Variants of a minibinder against the NTF2 domain of Drosophila nuclear RNA export factor 1

The starting design was a 66-residue minibinder that laid an N-terminal loop and three helices against its target, the NTF2 domain of nuclear RNA export factor 1 from Drosophila melanogaster. All structures and binding outcomes described here were computed, not measured.

Target sequence: VVRQFLDQYFRIFDSGNRQALLDAYHEKAMLSISMPSASQAGRLNSFWKFNRNLRRLLNGEENRTRNLKYGRLACVSTLDEWPKTQHDRRTFTVDLTIYNTSMMVFTVTGLFKELNDETNNPASMELYDVRHFARTYVVVPQNNGFCIRNETIFI

Starting design: SFASIFSPPEFIEFMKELLLLRAARRLLPPGGTLAERERMAAQFSPERKERARRLAERIIEELFNQ

Helix 1 of the binder set F11, F14, M15 and L18 into a hydrophobic surface that included target V2, F5, L96, M104, F106 and F146, while binder E17 hydrogen-bonded to the backbone of target V1 and V2. In the binder's loop, F2 and F6 both lay against target F5. Helix 2 contributed a backbone hydrogen bond and salt bridges, and helix 3 covered the region around target Y99 and P141. Below, residues belong to the binder unless marked as the target's, and each mutant is compared with the working design, the best one up to that point.

The first mutant, S4P+F6L+I60V, ranked worse than the start. F6 had packed against target F5, V139 and F146 and shared a backbone hydrogen bond with the last. In a shifted pose, L6 moved to target F5, Q8, Y9 and A24, the patch F2 had occupied. P4 only grazed the target, and the shorter V60 lost target F146. No single edit could be blamed.

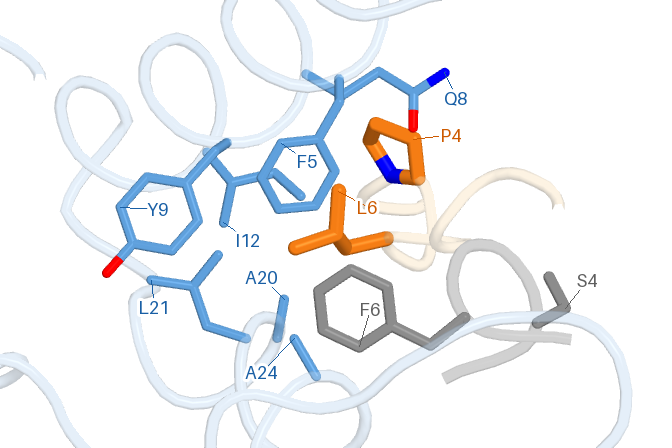
F6L and S4P near target F5, Q8, Y9 and A24, with the old binder overlaid on the new pose, old side chains in gray, new ones in orange and target residues in blue. The close-ups each come from a single predicted structure, whose polar contacts are dashed; the text goes by what most predictions agree on, which may be fewer bonds.

F6W ranked about the same as the start and was not kept. Tryptophan preserved the packing and backbone bond of phenylalanine and reached further, to target F106 and I148. The site apparently had room for a larger ring without rewarding it.

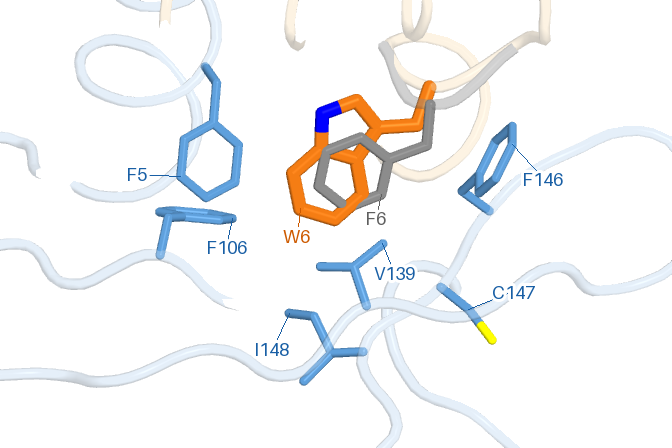
F6W among target F5, F106, V139, F146 and I148.

S4P alone also left the ranking essentially unchanged. Serine had made no steady contact, whereas proline rested on target F5 and A24. F2 lost those same partners, so one nonpolar contact may simply have replaced another. The start remained the working design.

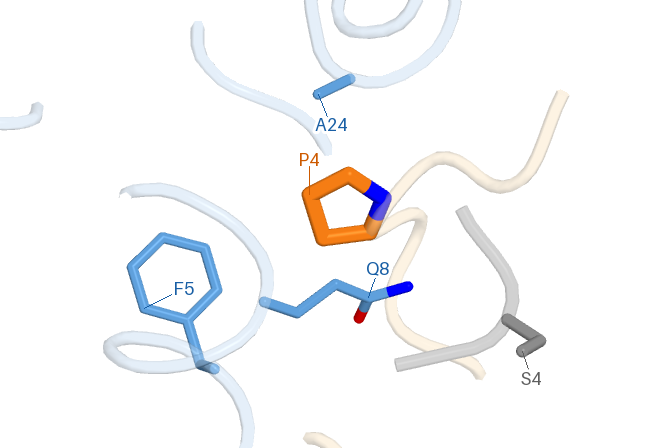
S4P beside target F5, Q8 and A24, with the old binder overlaid on the new pose.

S4P+F6L+L63M ranked better and became the working design. M63 kept the contacts of leucine with target T101, S102 and M103 and added target M104 and P141, plausibly because its longer, flexible chain could follow that surface. P4 settled on target D23 and A24, while L6 retained only the packing against target F146. Both loop edits had also appeared in the first mutant, which points toward methionine as the useful difference, although that mutant carried I60V and L63M was never tested alone.

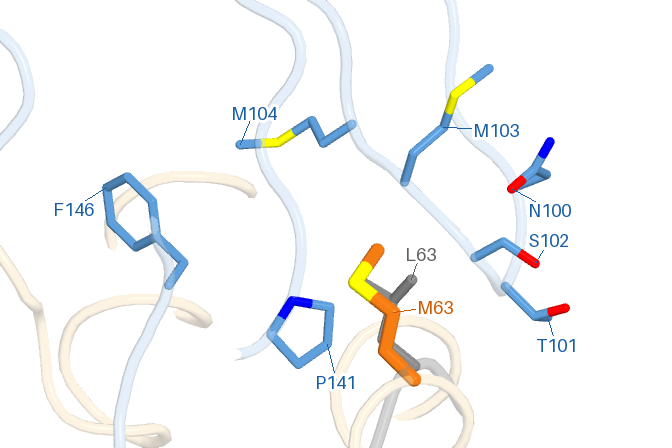
L63M with target T101, S102, M103, M104 and P141.

I5F+M15L+R22Q was expected neither to help nor to hurt, and was set aside. Isoleucine 5 had touched target G145 and F146; phenylalanine spread across target F5, V139, F146, C147 and I148 and formed a backbone bond. L15 exchanged target Y99 for L96, and Q22 added hydrogen bonds to target D95 and the L96 backbone. Losses at E17, M63 and Q66 may have offset these gains.

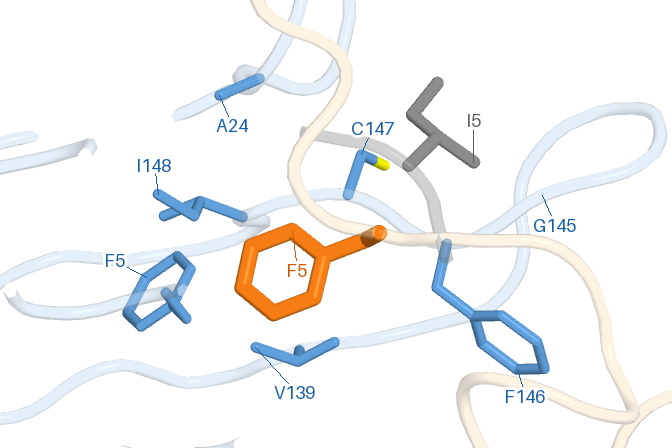
I5F among target F5, V139, F146, C147 and I148.

A3N+F11K+F14N ranked far worse, and the binder could no longer be placed reliably. A3 had only brushed target Q8, but F11 had covered target M104, V139 and F146, and F14 had covered target V1, V2, F5, M104 and F106. Charged or polar groups are generally costly to bury on such a surface, though this mutant did not separate the edits.

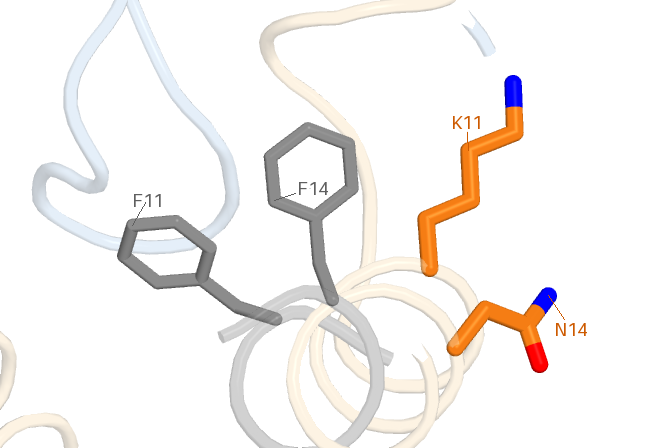
F14N and F11K, with the old binder overlaid on the new pose.

F11A by itself was expected to hurt greatly and gave no dependable pose. Alanine removed the ring that had lain against target M104, V139 and F146, suggesting that this particular working design relied on that packing.

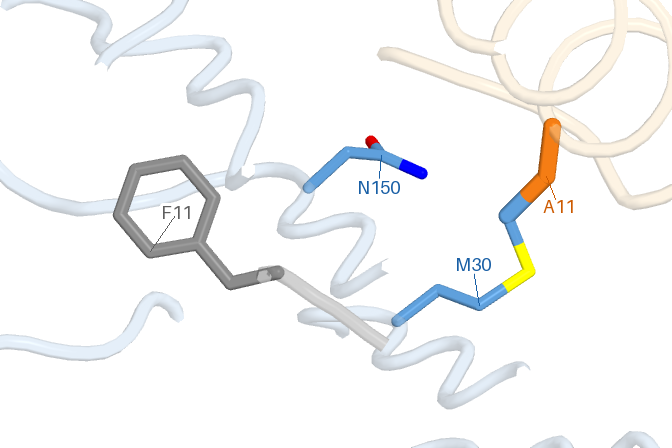
F11A with target M30 and N150, the old binder superimposed on the new pose.

With F2I+P4L+I5T, the ranking was far worse and the binding mode uncertain. F2 had spanned a patch including target F5, Y9, I12 and L21, P4 had sat on target D23 and A24, and I5 on target G145 and F146. Losing an aromatic ring, the rigidity of proline and some hydrophobic surface together may have unseated the loop.

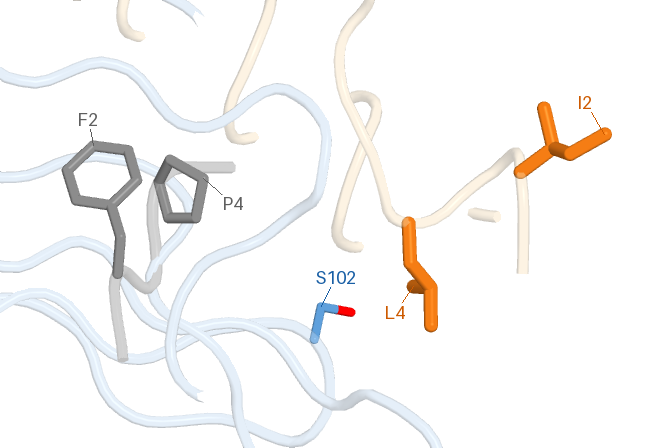
F2I and P4L with target S102, the old binder superimposed on the new pose.

F11A+I59V+E62Q ranked slightly better and was carried forward. A11 touched only target F146, while V59 and Q62 kept their predecessors' contacts with target Y99 and T101, respectively. The loop rearranged: P4 and L6 gained target F5, I5 moved to target D23, and F2 left target Q8, Y9 and I12. The contacts do not explain why F11A was tolerated here when it had been so damaging alone, but the ring at position 11 was evidently dispensable in some sequences.

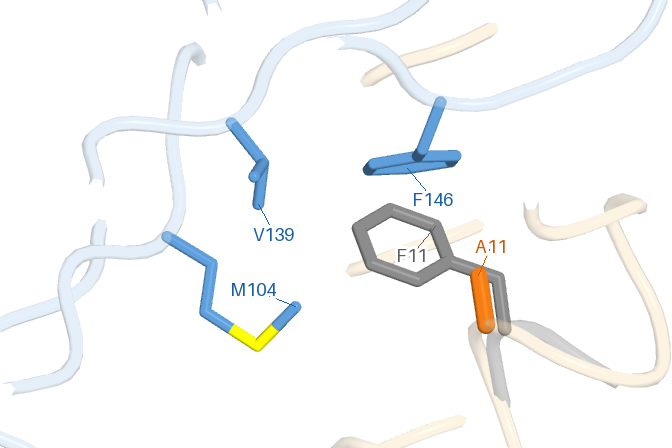
F11A facing target M104, V139 and F146.

L55E ranked level with this new working design and was not adopted. Leucine had scarcely reached target Y99, whereas glutamate packed against it and formed a hydrogen bond. A polar bond at the edge of an interface competes with water, which may be why it brought no predicted gain.

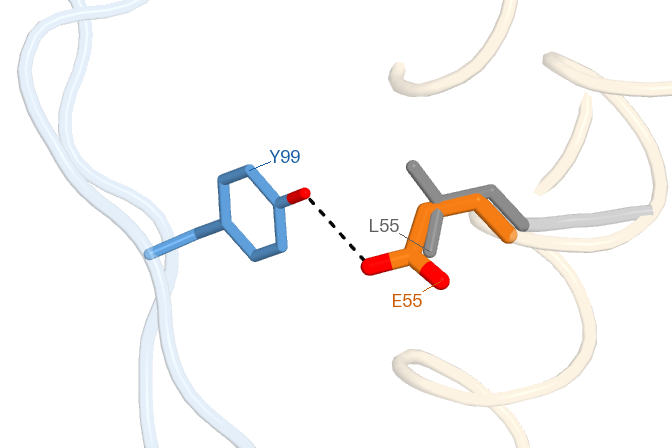
L55E beside target Y99.

E13T+E17Q+F64A ranked far worse, leaving no trustworthy pose. E13 had rested on target V1, E17 had bonded to the backbone of target V1 and V2, and F64 had lain against target P141, G145 and F146. Two separate parts of the interface changed at once, so this mutant alone could not locate the damage.

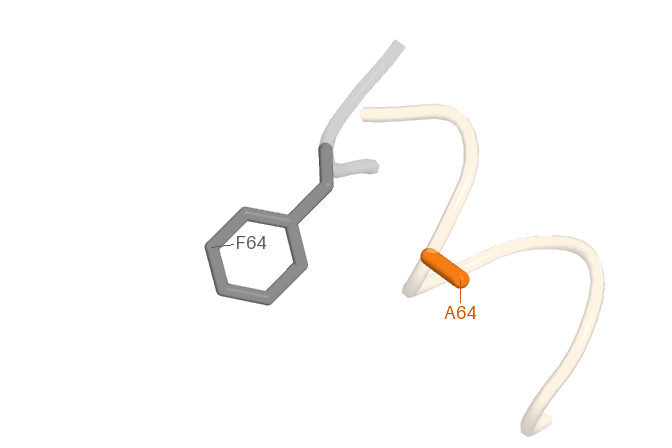
F64A, with the old binder overlaid on the new pose.

The single edit E17I was expected to hurt severely, and the binder had no well-defined position. An isoleucine side chain cannot make the hydrogen bonds that glutamate made to the backbone of target V1 and V2. Their loss is the likely cause, and it casts suspicion on E17Q in the preceding mutant, since a neutral amide is a weaker acceptor than a carboxylate.

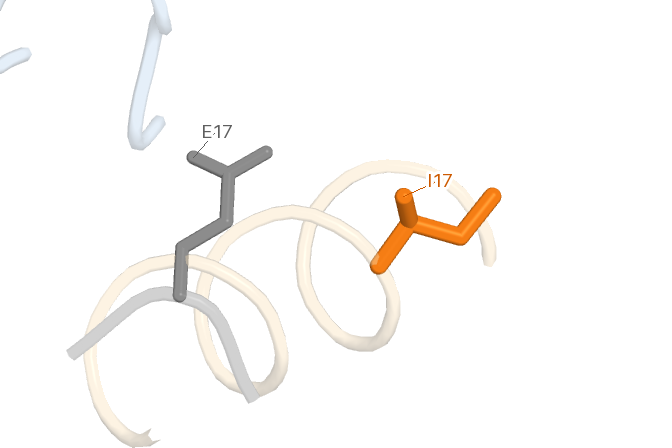
E17I, with the old binder overlaid on the new pose.

S1Y+I5R+E38Q ranked far worse and produced no convincing complex. S1 had touched target A20, I5 had touched target D23, and E38 had formed a salt bridge with target R3. Extra bulk and charge in the loop, removal of the salt bridge, or both could have been responsible.

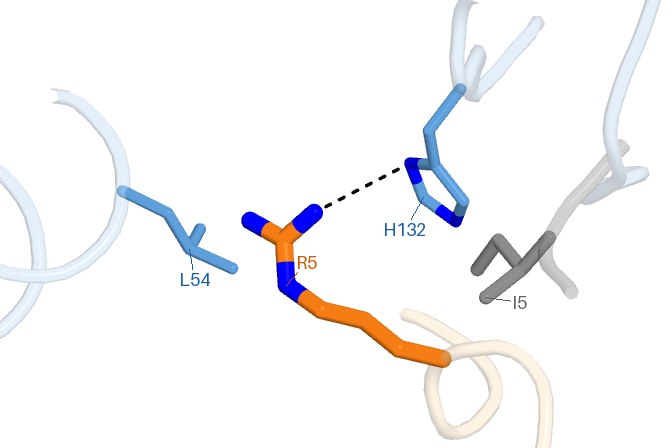
I5R with target L54 and H132, the old binder superimposed on the new pose.

For A11W+L18V+L19I, the ranking was again far worse and the pose unresolved. L18 had reached target V2, V94, L96 and F106, with L19 also on target L96. Valine and isoleucine branch close to the backbone and suit a helix less well than leucine, and tryptophan may have crowded the place where A11 met target F146. Their separate effects remained unknown.

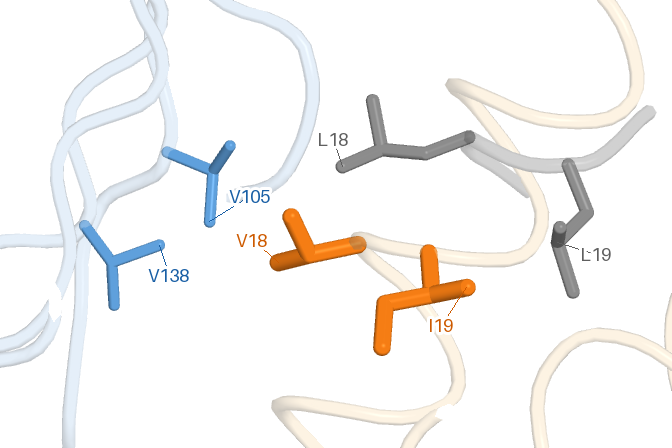
L18V and L19I with target V105 and V138, the old binder superimposed on the new pose.

L34G ranked far worse, with no reliable placement on the target. Leucine had packed against target R3 and V94 while its backbone bonded to that of target F92. Glycine could in principle make the same bond, so the side chain probably mattered, through its packing or by steadying helix 2.

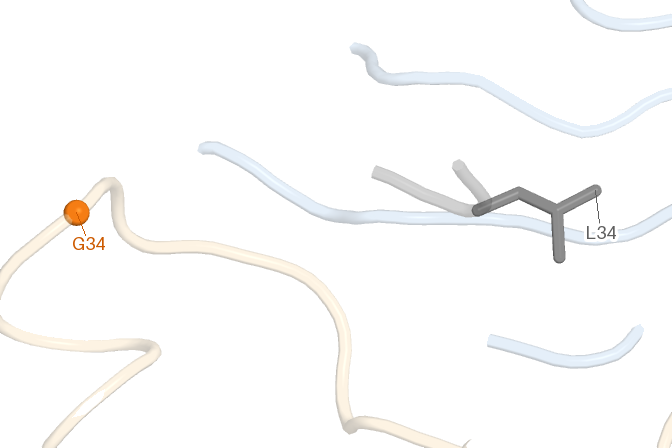
L34G, with the old binder overlaid on the new pose.

F64A alone was expected to help slightly, and it entered the working design. Where phenylalanine had pressed on target P141, G145 and F146, alanine made only glancing contact. Elsewhere, P8 gained target F146 and L19 gained target Y99, so removing the ring may have let helix 1 settle differently. The result also implicated the edits at positions 13 and 17 in the poor ranking of E13T+E17Q+F64A.

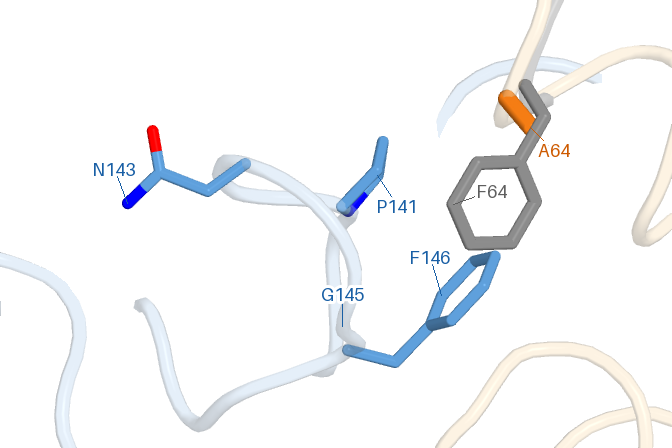
F64A near target P141, N143, G145 and F146.

E17W ranked far worse and left the binder without a credible pose. Like isoleucine, tryptophan lacks the carboxylate that had engaged the backbone of target V1 and V2. Similar results from two very different side chains suggested that hydrophobic bulk could not replace those hydrogen bonds.

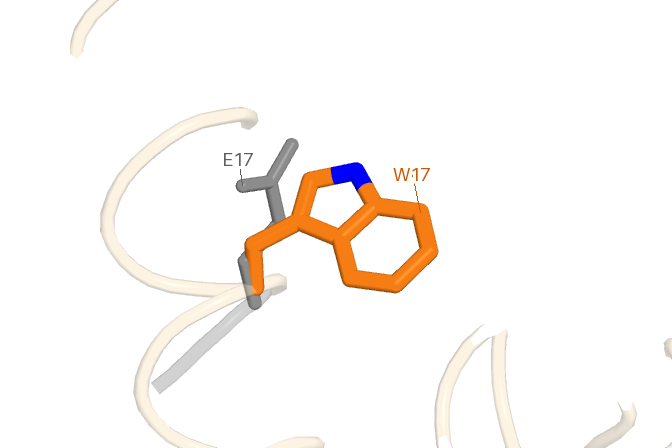
E17W, with the old binder overlaid on the new pose.

F14N on its own was expected to hurt greatly, and no clear binding mode remained. The phenylalanine ring had filled the space among target V1, V2, F5, M104 and F106. A small polar amide probably left this nonpolar site poorly covered, consistent with the earlier triple mutant containing F14N.

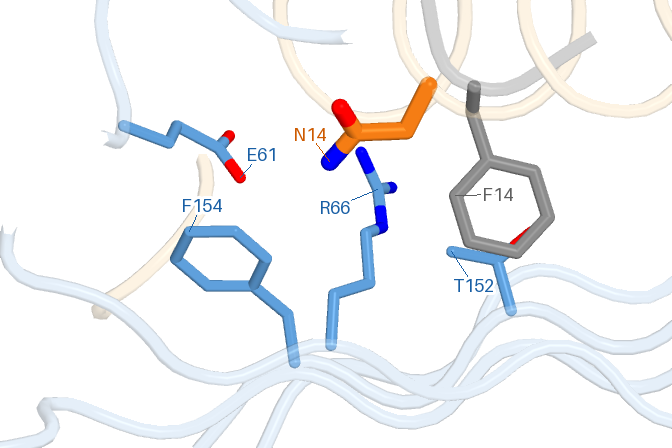
F14N with target E61, R66, T152 and F154, the old binder superimposed on the new pose.

The best design overall carried S4P+F6L+F11A+I59V+E62Q+L63M+F64A. It ranked far better than the start, and its interface was predicted with confidence.

Final design: SFAPILSPPEAIEFMKELLLLRAARRLLPPGGTLAERERMAAQFSPERKERARRLAERVIEQMANQ

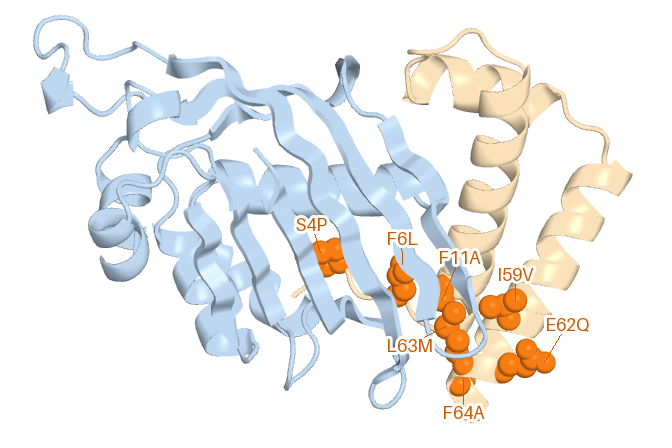
The whole final complex, with the target in pale blue, the binder in pale orange and side chains that differ from the start as orange spheres.

For this target, the predictions most clearly favor a large hydrophobic ring at binder position 14 among target V2, F5, M104 and F106, a glutamate at 17 facing the backbone of target V1 and V2, and a leucine at 34 beside the backbone bond to target F92. With less certainty, because the edits came in groups, they favor leucines at 18 and 19 on target L96, an acid at 38 opposite target R3, a methionine at 63 reaching target M104 and P141, and a nonpolar loop built from F2, P4, I5 and L6. Alanine is enough at 64, and can serve at 11 depending on the surrounding sequence. The predictions disfavor a small polar residue at 14, hydrophobic replacements at 17 and glycine at 34, and they offer no reward for a larger ring at 6 or an added hydrogen bond from position 55.